Mutations in a nanobody designed against a DP-EP family protein

An aspartate on a strand of the target, a DP-EP family protein from an unclassified Pseudoalteromonas, stood out for holding a salt bridge and two kinds of hydrogen bond with the starting nanobody. Nearby lay several isoleucines and a charged helix. All structures and binding outcomes described here were computational predictions, not measurements.

Target sequence (possibly a single domain): MTTVDNNQLIKFSVNVTINENDEAVFKYTENGHEVSGGGEVTVPNTHGVYTLDEETLKRGFYFVGAELSGPIVEDFSFKIINGGQSIVVVDSNKNAGDLCLQFIVAIPTIQKYISADPQVRNEPR

Starting nanobody: QVQLVESGGGLVQVGGSLRLSCVVSGSVDSYIFMGWYRQAPGKRREMVADIYATGYKDYAGSVKGRFTISRDNAKKTSYLQMNNVKPEDTGVYYCRLLVIKSYWGQGTQVTVSS

Folding the sequences together gives this model.
């Protein structure tokens, strides 16, 4: 196995609120700026670490999983860490295509909420 | 069945104070949050304050430092203490209870006058 540097770590902060229509709203920040939470991935074995921000944790939310859909789902895996405060998504970036990534959070064992985003596009180089 | 009854609305002078109450009747075992929303004439309904079952409180920026949400779980009641009221606080105030879906009260009018 020859190697090129193939690990990238991207950290997102996640805020979850529930709007007036009882829908969960996920907002992502990276380095203090609101972002989509996804984007184009060009580096193999990219790790996205999504961490619930302090406000969201105090509301009682925690990660319980993710739903992955689209043509490149086999490039992705995830692991919940830190008692549900974070979820790590690993993207091998071996196949070109798009992914819909939906996070699943719960609040004191009563209700689960599923995100509408982010969208990830792989462009292997 | 669950019902929410607001009280405490009315006329208040600018800079004055008012306390709104929302009593929940019926069987509610657990909830996500209780909250207050408001709607001024010609405006969209907006969040004022929420209190989560965890005790965490969220406020709209326009009321932070002037309004306080609280609750009494034994009485199944939430309170909105409105201090230093301003003309822009005028509107119909609705209480909200989120279980799986929201229950809403009928609203109580708050009018701020000089």
């Amino acid at each position: 196995m020859t190697t090129v540097d193939n690990n990238q770590l991207i950290k997102f902060s996640v805020n979850v609120t529930i709007n007036e229509n009882d829908e969960a709203v996920f907002k992502y920040t990276e380095n203090g700026h609101e972002v989509s939470g996804g984007g184009e991935v060009t580096v193999p074995n990219t790790h996205g670490v999504y961490t619930l921000d302090e406000e969201t944790l105090k509301r009682g939310f925690y990660f319980v999983g993710a739903e992955l859909s689209g043509p490149i789902v086999e490039d992705f895996s995830f692991k919940i860490i830190n008692g549900g405060q974070s979820i790590v998504v690993v993207d091998s970036n071996k196949n070109a295509g798009d992914l819909c990534l939906q996070f699943i959070v719960a609040i004191p064992t009563i209700q689960k909420y599923i995100s509408a985003d982010p969208q990830v596009r792989n462009e292997p180089r | 069945q669950v019902q929410l009854v607001e009280s405490g609305g009315g006329l208040v002078q600018v800079g004055g104070s008012l306390r709104l109450s929302c009593v929940v009747s019926g069987s509610v075992d657990s909830y996500i949050f209780m909250g207050w929303y408001r709607q001024a004439p010609g405006k969209r309904r907006e969040m004022v304050a929420d209190i989560y079952a965890t005790g965490y409180k969220d406020y709209a920026g326009s009321v932070k430092g002037r309004f306080t949400i609280s609750r009494d779980n034994a009485k199944k009641t939430s309170y909105l203490q409105m201090n230093n009221v301003k003309p822009e606080d005028t509107g119909v105030y609705y209480c909200r209870l989120l279980v799986i879906k929201s229950y809403w009260g009928q609203g109580t009018q708050v009018t701020v006058s000089s």

Residues are numbered sequentially along each chain, not by an antibody scheme. At the outset, the binder's CDR3 met that aspartate, Asp22, through Arg96, Leu98 and Ser102. CDR2 lay against the target helix bearing Glu55, Lys58 and Arg59, CDR1 touched target Ile18, Ile107, Gln111 and Tyr113, and framework residues Tyr37 and Arg45 reached target Glu20. Each variant was built on and compared with the current lead, initially the starting nanobody.

1. The I32V/I100L variant registered a rise in predicted affinity and became the current lead. In CDR1, Ile32 had rested on target Ile107, Gln111 and Tyr113; the shorter valine met Ile107 and Ile110, and binder Ser30 also settled against Ile110. CDR3 position 100 remained marginal. A snugger fit to the isoleucines may have helped, although the two mutations were not tested separately.

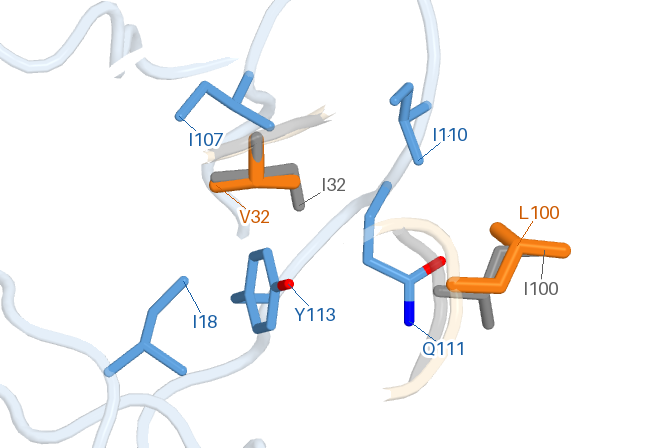
I32V and I100L near target Ile18, Ile107, Ile110, Gln111 and Tyr113, with old side chains in gray, new ones in orange and target residues in blue. Only one of the repeated predictions is pictured each time, with dashes for its possible hydrogen bonds; the discussion ignores those that don't recur across predictions.

2. With S30T and S102Y in the binder, predicted binding fell sharply, and the lead was kept. No reliable pose emerged. Ser30 had touched target Ile110, while Ser102 had hydrogen-bonded to Asp22 through both backbone and side chain. A bulky tyrosine probably could not reproduce that close arrangement, but the threonine may also have contributed.

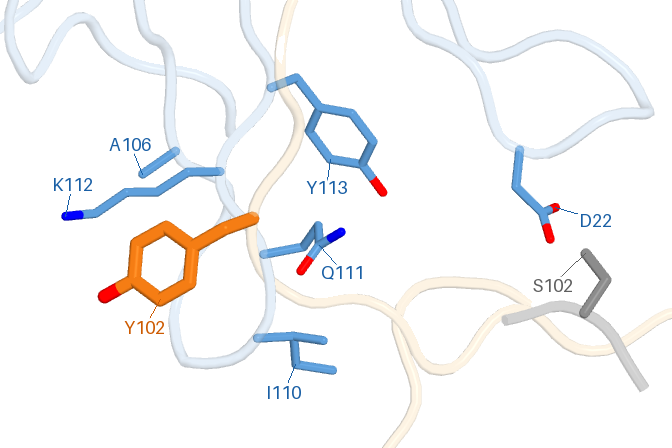
S102Y, with the variant laid onto the earlier pose, near target Asp22, Ile110, Gln111 and Tyr113.

3. Against the target, the V32L/S102P variant was predicted to perform far worse than the current lead and was dropped. It could not be placed with confidence. Proline has neither a hydroxyl nor a backbone NH to offer target Asp22, and leucine may have fitted less well than valine against Ile107 and Ile110.

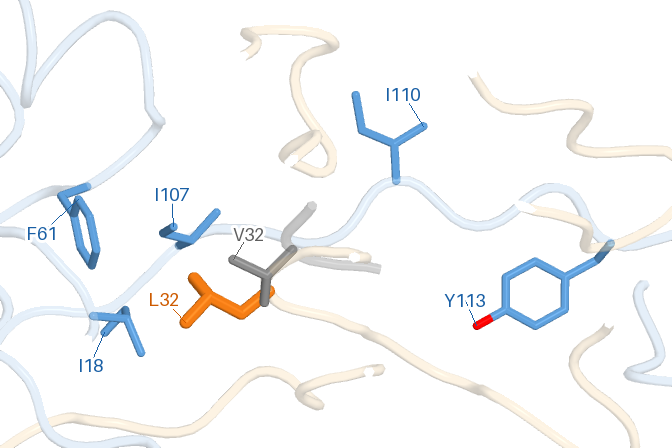
V32L near target Ile18, Phe61, Ile107, Ile110 and Tyr113.

4. For S30N/S102Q, predicted affinity was far lower, and the lead stood. The binding geometry was again uncertain. Glutamine can donate hydrogen bonds, but its greater reach may have been unsuited to the short gap between binder position 102 and target Asp22. Asparagine also put a larger polar group where Ser30 had met the hydrophobic Ile110.

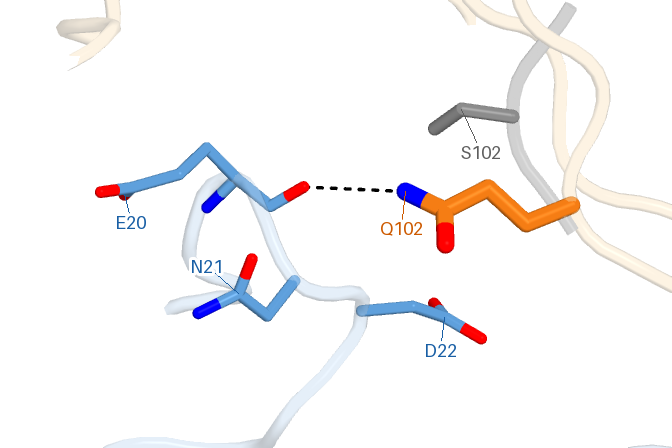
S102Q near target Glu20, Asn21 and Asp22.

5. When Y56H and L100R were introduced, modelled binding dropped steeply, and neither was retained. In CDR2, histidine kept the tyrosine's contacts with target Glu55, Lys58 and Arg59 and added a hydrogen bond to Glu55, while Arg100 only grazed Asp22 and Gln111. However, binder Asp58 came close to the like-charged Glu55, Ser30 left Ile110, and Leu98 left Asp22. These changes apparently outweighed the new bond.

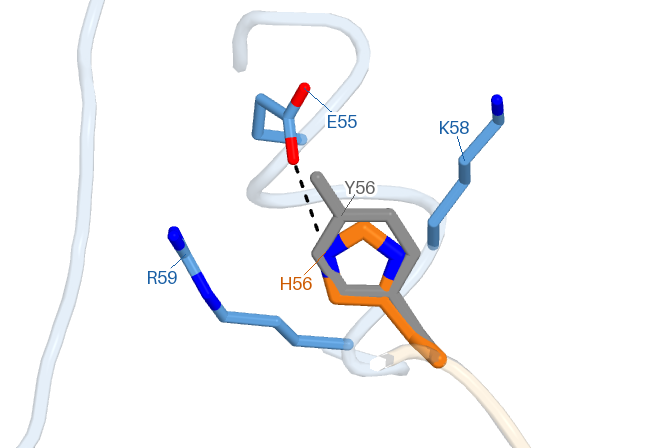
Y56H beside target Glu55, Lys58 and Arg59.

6. The S30L/Y31L variant was expected to bind far less well than the current lead and was discarded. In CDR1, Ser30 had lain against target Ile110, which Tyr31 only brushed. Leucines might seem suitable partners for an isoleucine, yet no dependable pose was found. Crowding or an altered loop shape was possible, but the contacts did not settle the cause.

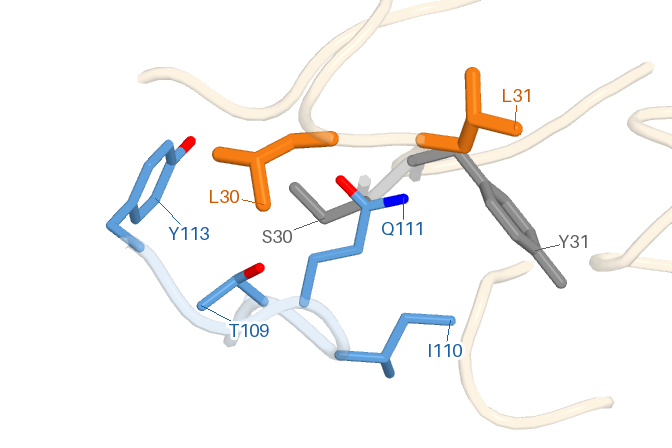
S30L and Y31L near target Thr109, Ile110, Gln111 and Tyr113.

7. F33L with K101R brought a gain in predicted affinity, and both were carried forward. Phe33 in CDR1 had contacted target Ile18, whereas leucine found no consistent partner; CDR3 position 101 stayed at the fringe of Asp22. Elsewhere, binder Tyr52 gained contact with target Phe61, and Arg96 ceased to lie against Glu20. The mutated residues' own contacts did not explain the gain, which may have reflected a small resettling of the interface.

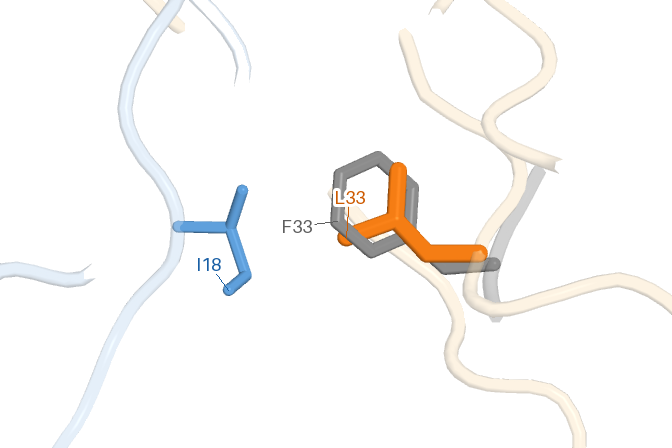
F33L beside target Ile18.

8. With Y56A and D58E in place, computed binding went down, and the lead was unchanged. Alanine still touched target Lys58 and Arg59 but lost Glu55, while binder Thr54 gained contact with Arg59. Glutamate kept the salt bridge that binder Asp58 had made to Arg59, but sat near the negative Glu55. Reduced coverage of the helix and charge repulsion were both plausible costs.

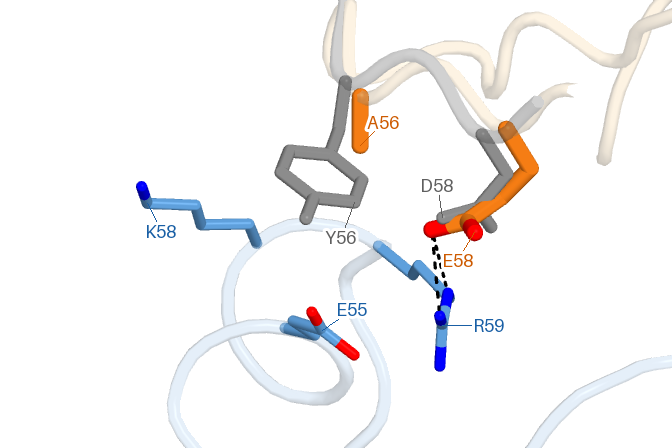
Y56A and D58E beside target Glu55, Lys58 and Arg59.

9. The R96Y/L98I variant fared far worse than the current lead in the prediction and was set aside. It yielded no trustworthy pose. Arg96 had formed a salt bridge with target Asp22 and a hydrogen bond to the Asn19 backbone, and Leu98 had sat against Ile18 and Asp22. Tyrosine removed the positive charge, while isoleucine moved the side-chain branch toward the backbone; either could have disturbed this cluster.

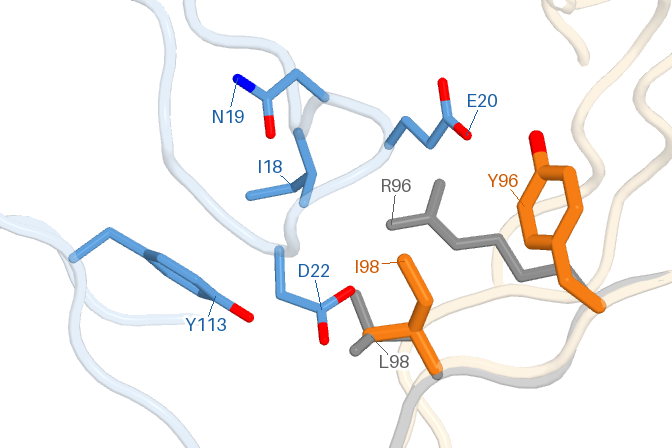
R96Y and L98I, with the variant laid onto the earlier pose, near target Ile18, Asn19, Glu20 and Asp22.

10. For L100K/R101N, predicted affinity was higher, and this variant became the current lead. Leu100 had only skimmed target Ile110 and Gln111, whereas Lys100 hydrogen-bonded to Gln111 through its own backbone. Asn101, like the arginine before it, scarcely reached Asp22. Because the new bond used the main chain, the benefit may have come from the placement of CDR3 rather than from the lysine's charge.

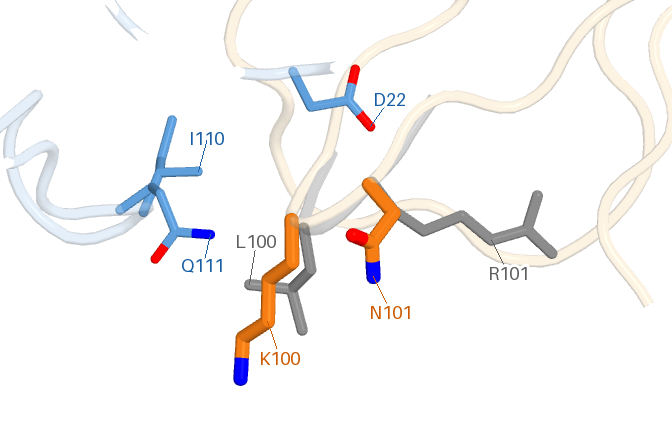
L100K and R101N near target Asp22, Ile110 and Gln111.

11. Once L98V and N101G were made, predicted binding declined greatly, and both were rejected. The shorter Val98 lost target Ile18 and only brushed Asp22, and Gly101 remained peripheral. Binder Lys100 lost its bond to Gln111, although Arg96 gained contact with Glu20 and a hydrogen bond to its backbone. Poorer filling at position 98 and a more flexible loop were possible explanations.

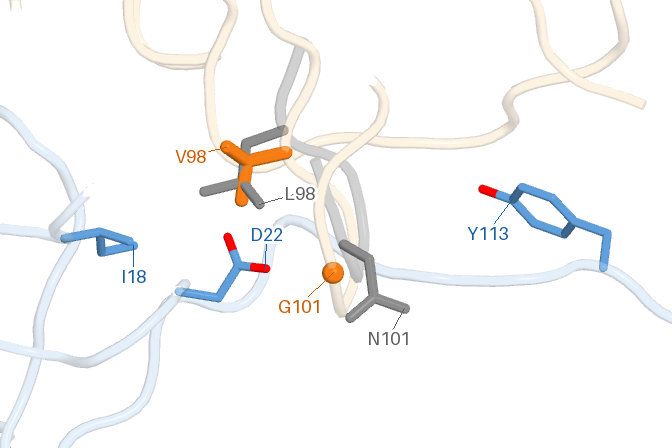
L98V and N101G near target Ile18, Asp22 and Tyr113.

12. The T54E/N101S variant was computed to perform far below the current lead, which was retained. The nanobody adopted a different pose. Thr54 in CDR2 had hydrogen-bonded to the backbone of target Lys58; glutamate instead paired with Lys112, and Ser101 lay loosely by target Leu68 and Val73. Glutamate lacks threonine's hydroxyl donor, which may have helped to locate CDR2 on the helix.

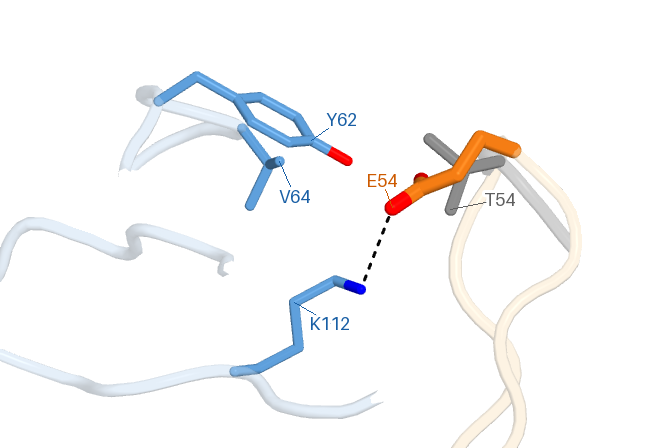
T54E, with the old binder laid onto the new pose, near target Tyr62, Val64 and Lys112.

13. Y56T with S102R registered a large fall in predicted affinity and was not kept. The pose again differed. Thr56 touched target Lys58 and Arg59 and bonded to the Lys58 backbone, but no longer covered Glu55. Arg102, despite its complementary charge, left Asp22 and made only glancing contact with target Val64 and Ile104 to Ala106. This suggested that size mattered more than charge at position 102.

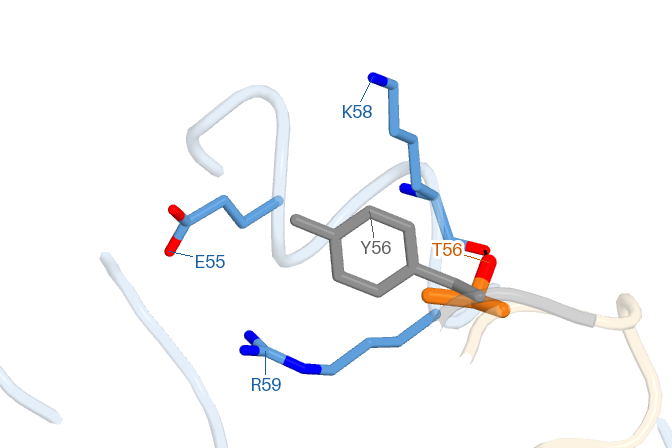
Y56T beside target Glu55, Lys58 and Arg59.

14. With T54E and D58E in the binder, modelled binding was much weaker, and the lead stood. In a changed pose, Glu54 again formed a salt bridge with target Lys112, which Glu58 only grazed. The bond to the target's Lys58 backbone and the salt bridge to Arg59 were both gone. The same pairing in variant 12 pointed to T54E as a likely cause of the displacement, though it was never tested alone.

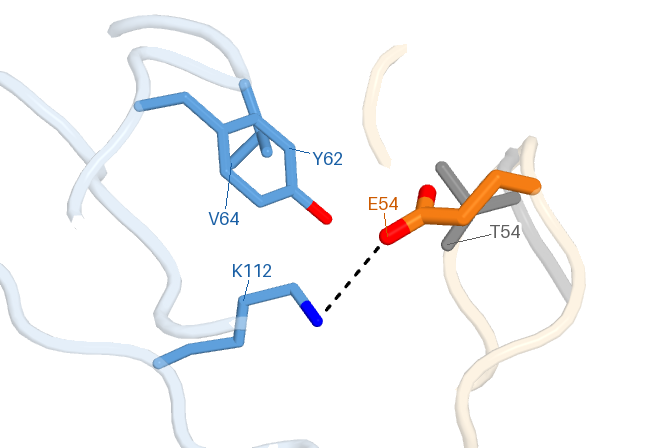
T54E, with the old binder superposed on the new pose, near target Tyr62, Val64 and Lys112.

15. Against the target, the T54H/D58N variant was predicted to do far worse than the current lead and was abandoned. His54 rested on target Gly60 without the bond to the Lys58 backbone, and neutral Asn58 reduced the Arg59 salt bridge to a hydrogen bond. Binder Ser30 lost Ile110, Val32 lost Ile107, and Tyr37 lost a hydrogen bond to the Glu20 backbone, although Arg96 gained contact with Glu20. Changes in CDR2 thus seemed to loosen distant parts of the interface.

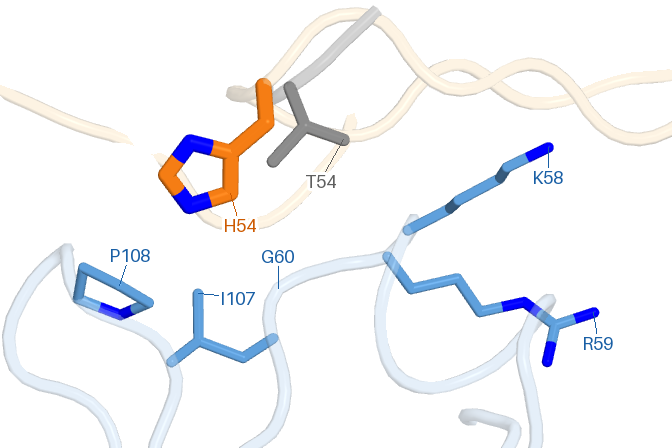
T54H near target Lys58, Arg59, Gly60, Ile107 and Pro108.

16. For Y56E/R96H, predicted affinity was sharply down, and neither mutation was adopted. No convincing pose was obtained. Glutamate replaced the ring covering the target helix with a negative charge near Glu55. Histidine, shorter than arginine and mostly neutral, was unlikely to maintain both the Asp22 salt bridge and the bond to the Asn19 backbone.

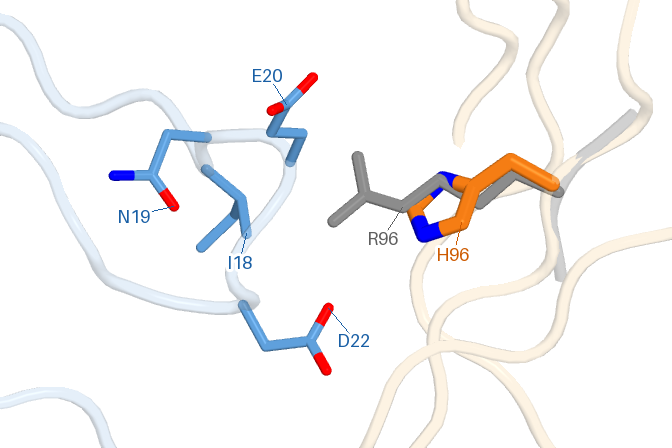
R96H, with the variant laid onto the earlier pose, near target Ile18, Asn19, Glu20 and Asp22.

17. When D58E and R96Y were combined, predicted binding fell steeply, and the lead was kept. The pose could not be assigned with confidence. Binder Glu58 had been able to pair with target Arg59 in variant 8, whereas every variant lacking Arg96 was left without a reliable pose. Loss of the arginine's hold on Asp22 and Asn19 was therefore the likelier cause.

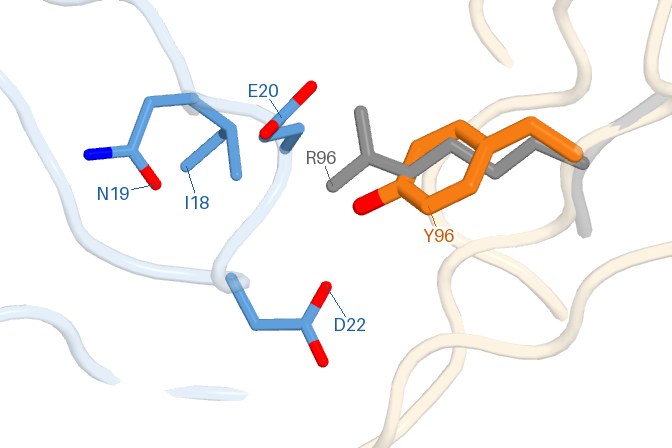
R96Y, with the variant laid onto the earlier pose, near target Ile18, Asn19, Glu20 and Asp22.

The best design overall was variant 10, which differed from the start by I32V, F33L, I100K and K101N. It was predicted to bind far better than the starting nanobody, with a confidently modelled interface.

Final nanobody: QVQLVESGGGLVQVGGSLRLSCVVSGSVDSYVLMGWYRQAPGKRREMVADIYATGYKDYAGSVKGRFTISRDNAKKTSYLQMNNVKPEDTGVYYCRLLVKNSYWGQGTQVTVSS

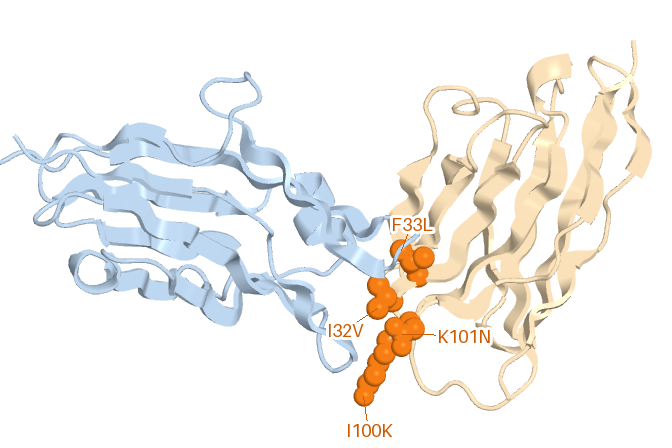
The final complex, with the target in pale blue, the binder in pale orange and side chains that differ from the start as orange spheres.

Because mutations were made in pairs, the preferences of individual positions remained inferences. Around target Asp22, the predictions favored a long cationic Arg96, a small hydroxyl-bearing Ser102 and a leucine at position 98 that also reached Ile18. On the target helix, they favored Thr54 bonded to the Lys58 backbone, a broad Tyr56 across Glu55, Lys58 and Arg59, and a short acidic Asp58 paired with Arg59. Compact Ser30 and Val32 suited the target's Ile107 and Ile110 patch. Binder Tyr52 covered Arg59 and Phe61, framework Tyr37 and Trp104 lay against Glu20, and the Lys100 backbone bonded to Gln111.

The predictions disfavored replacing binder Arg96 or Ser102, enlarging positions 30 and 54, shrinking Tyr56, putting β-branched residues at position 98, and bringing negative charge near target Glu55. The predicted gains all came from mutations at binder positions 32, 33, 100 and 101, which left the polar bonds to Asp22 and the helix intact.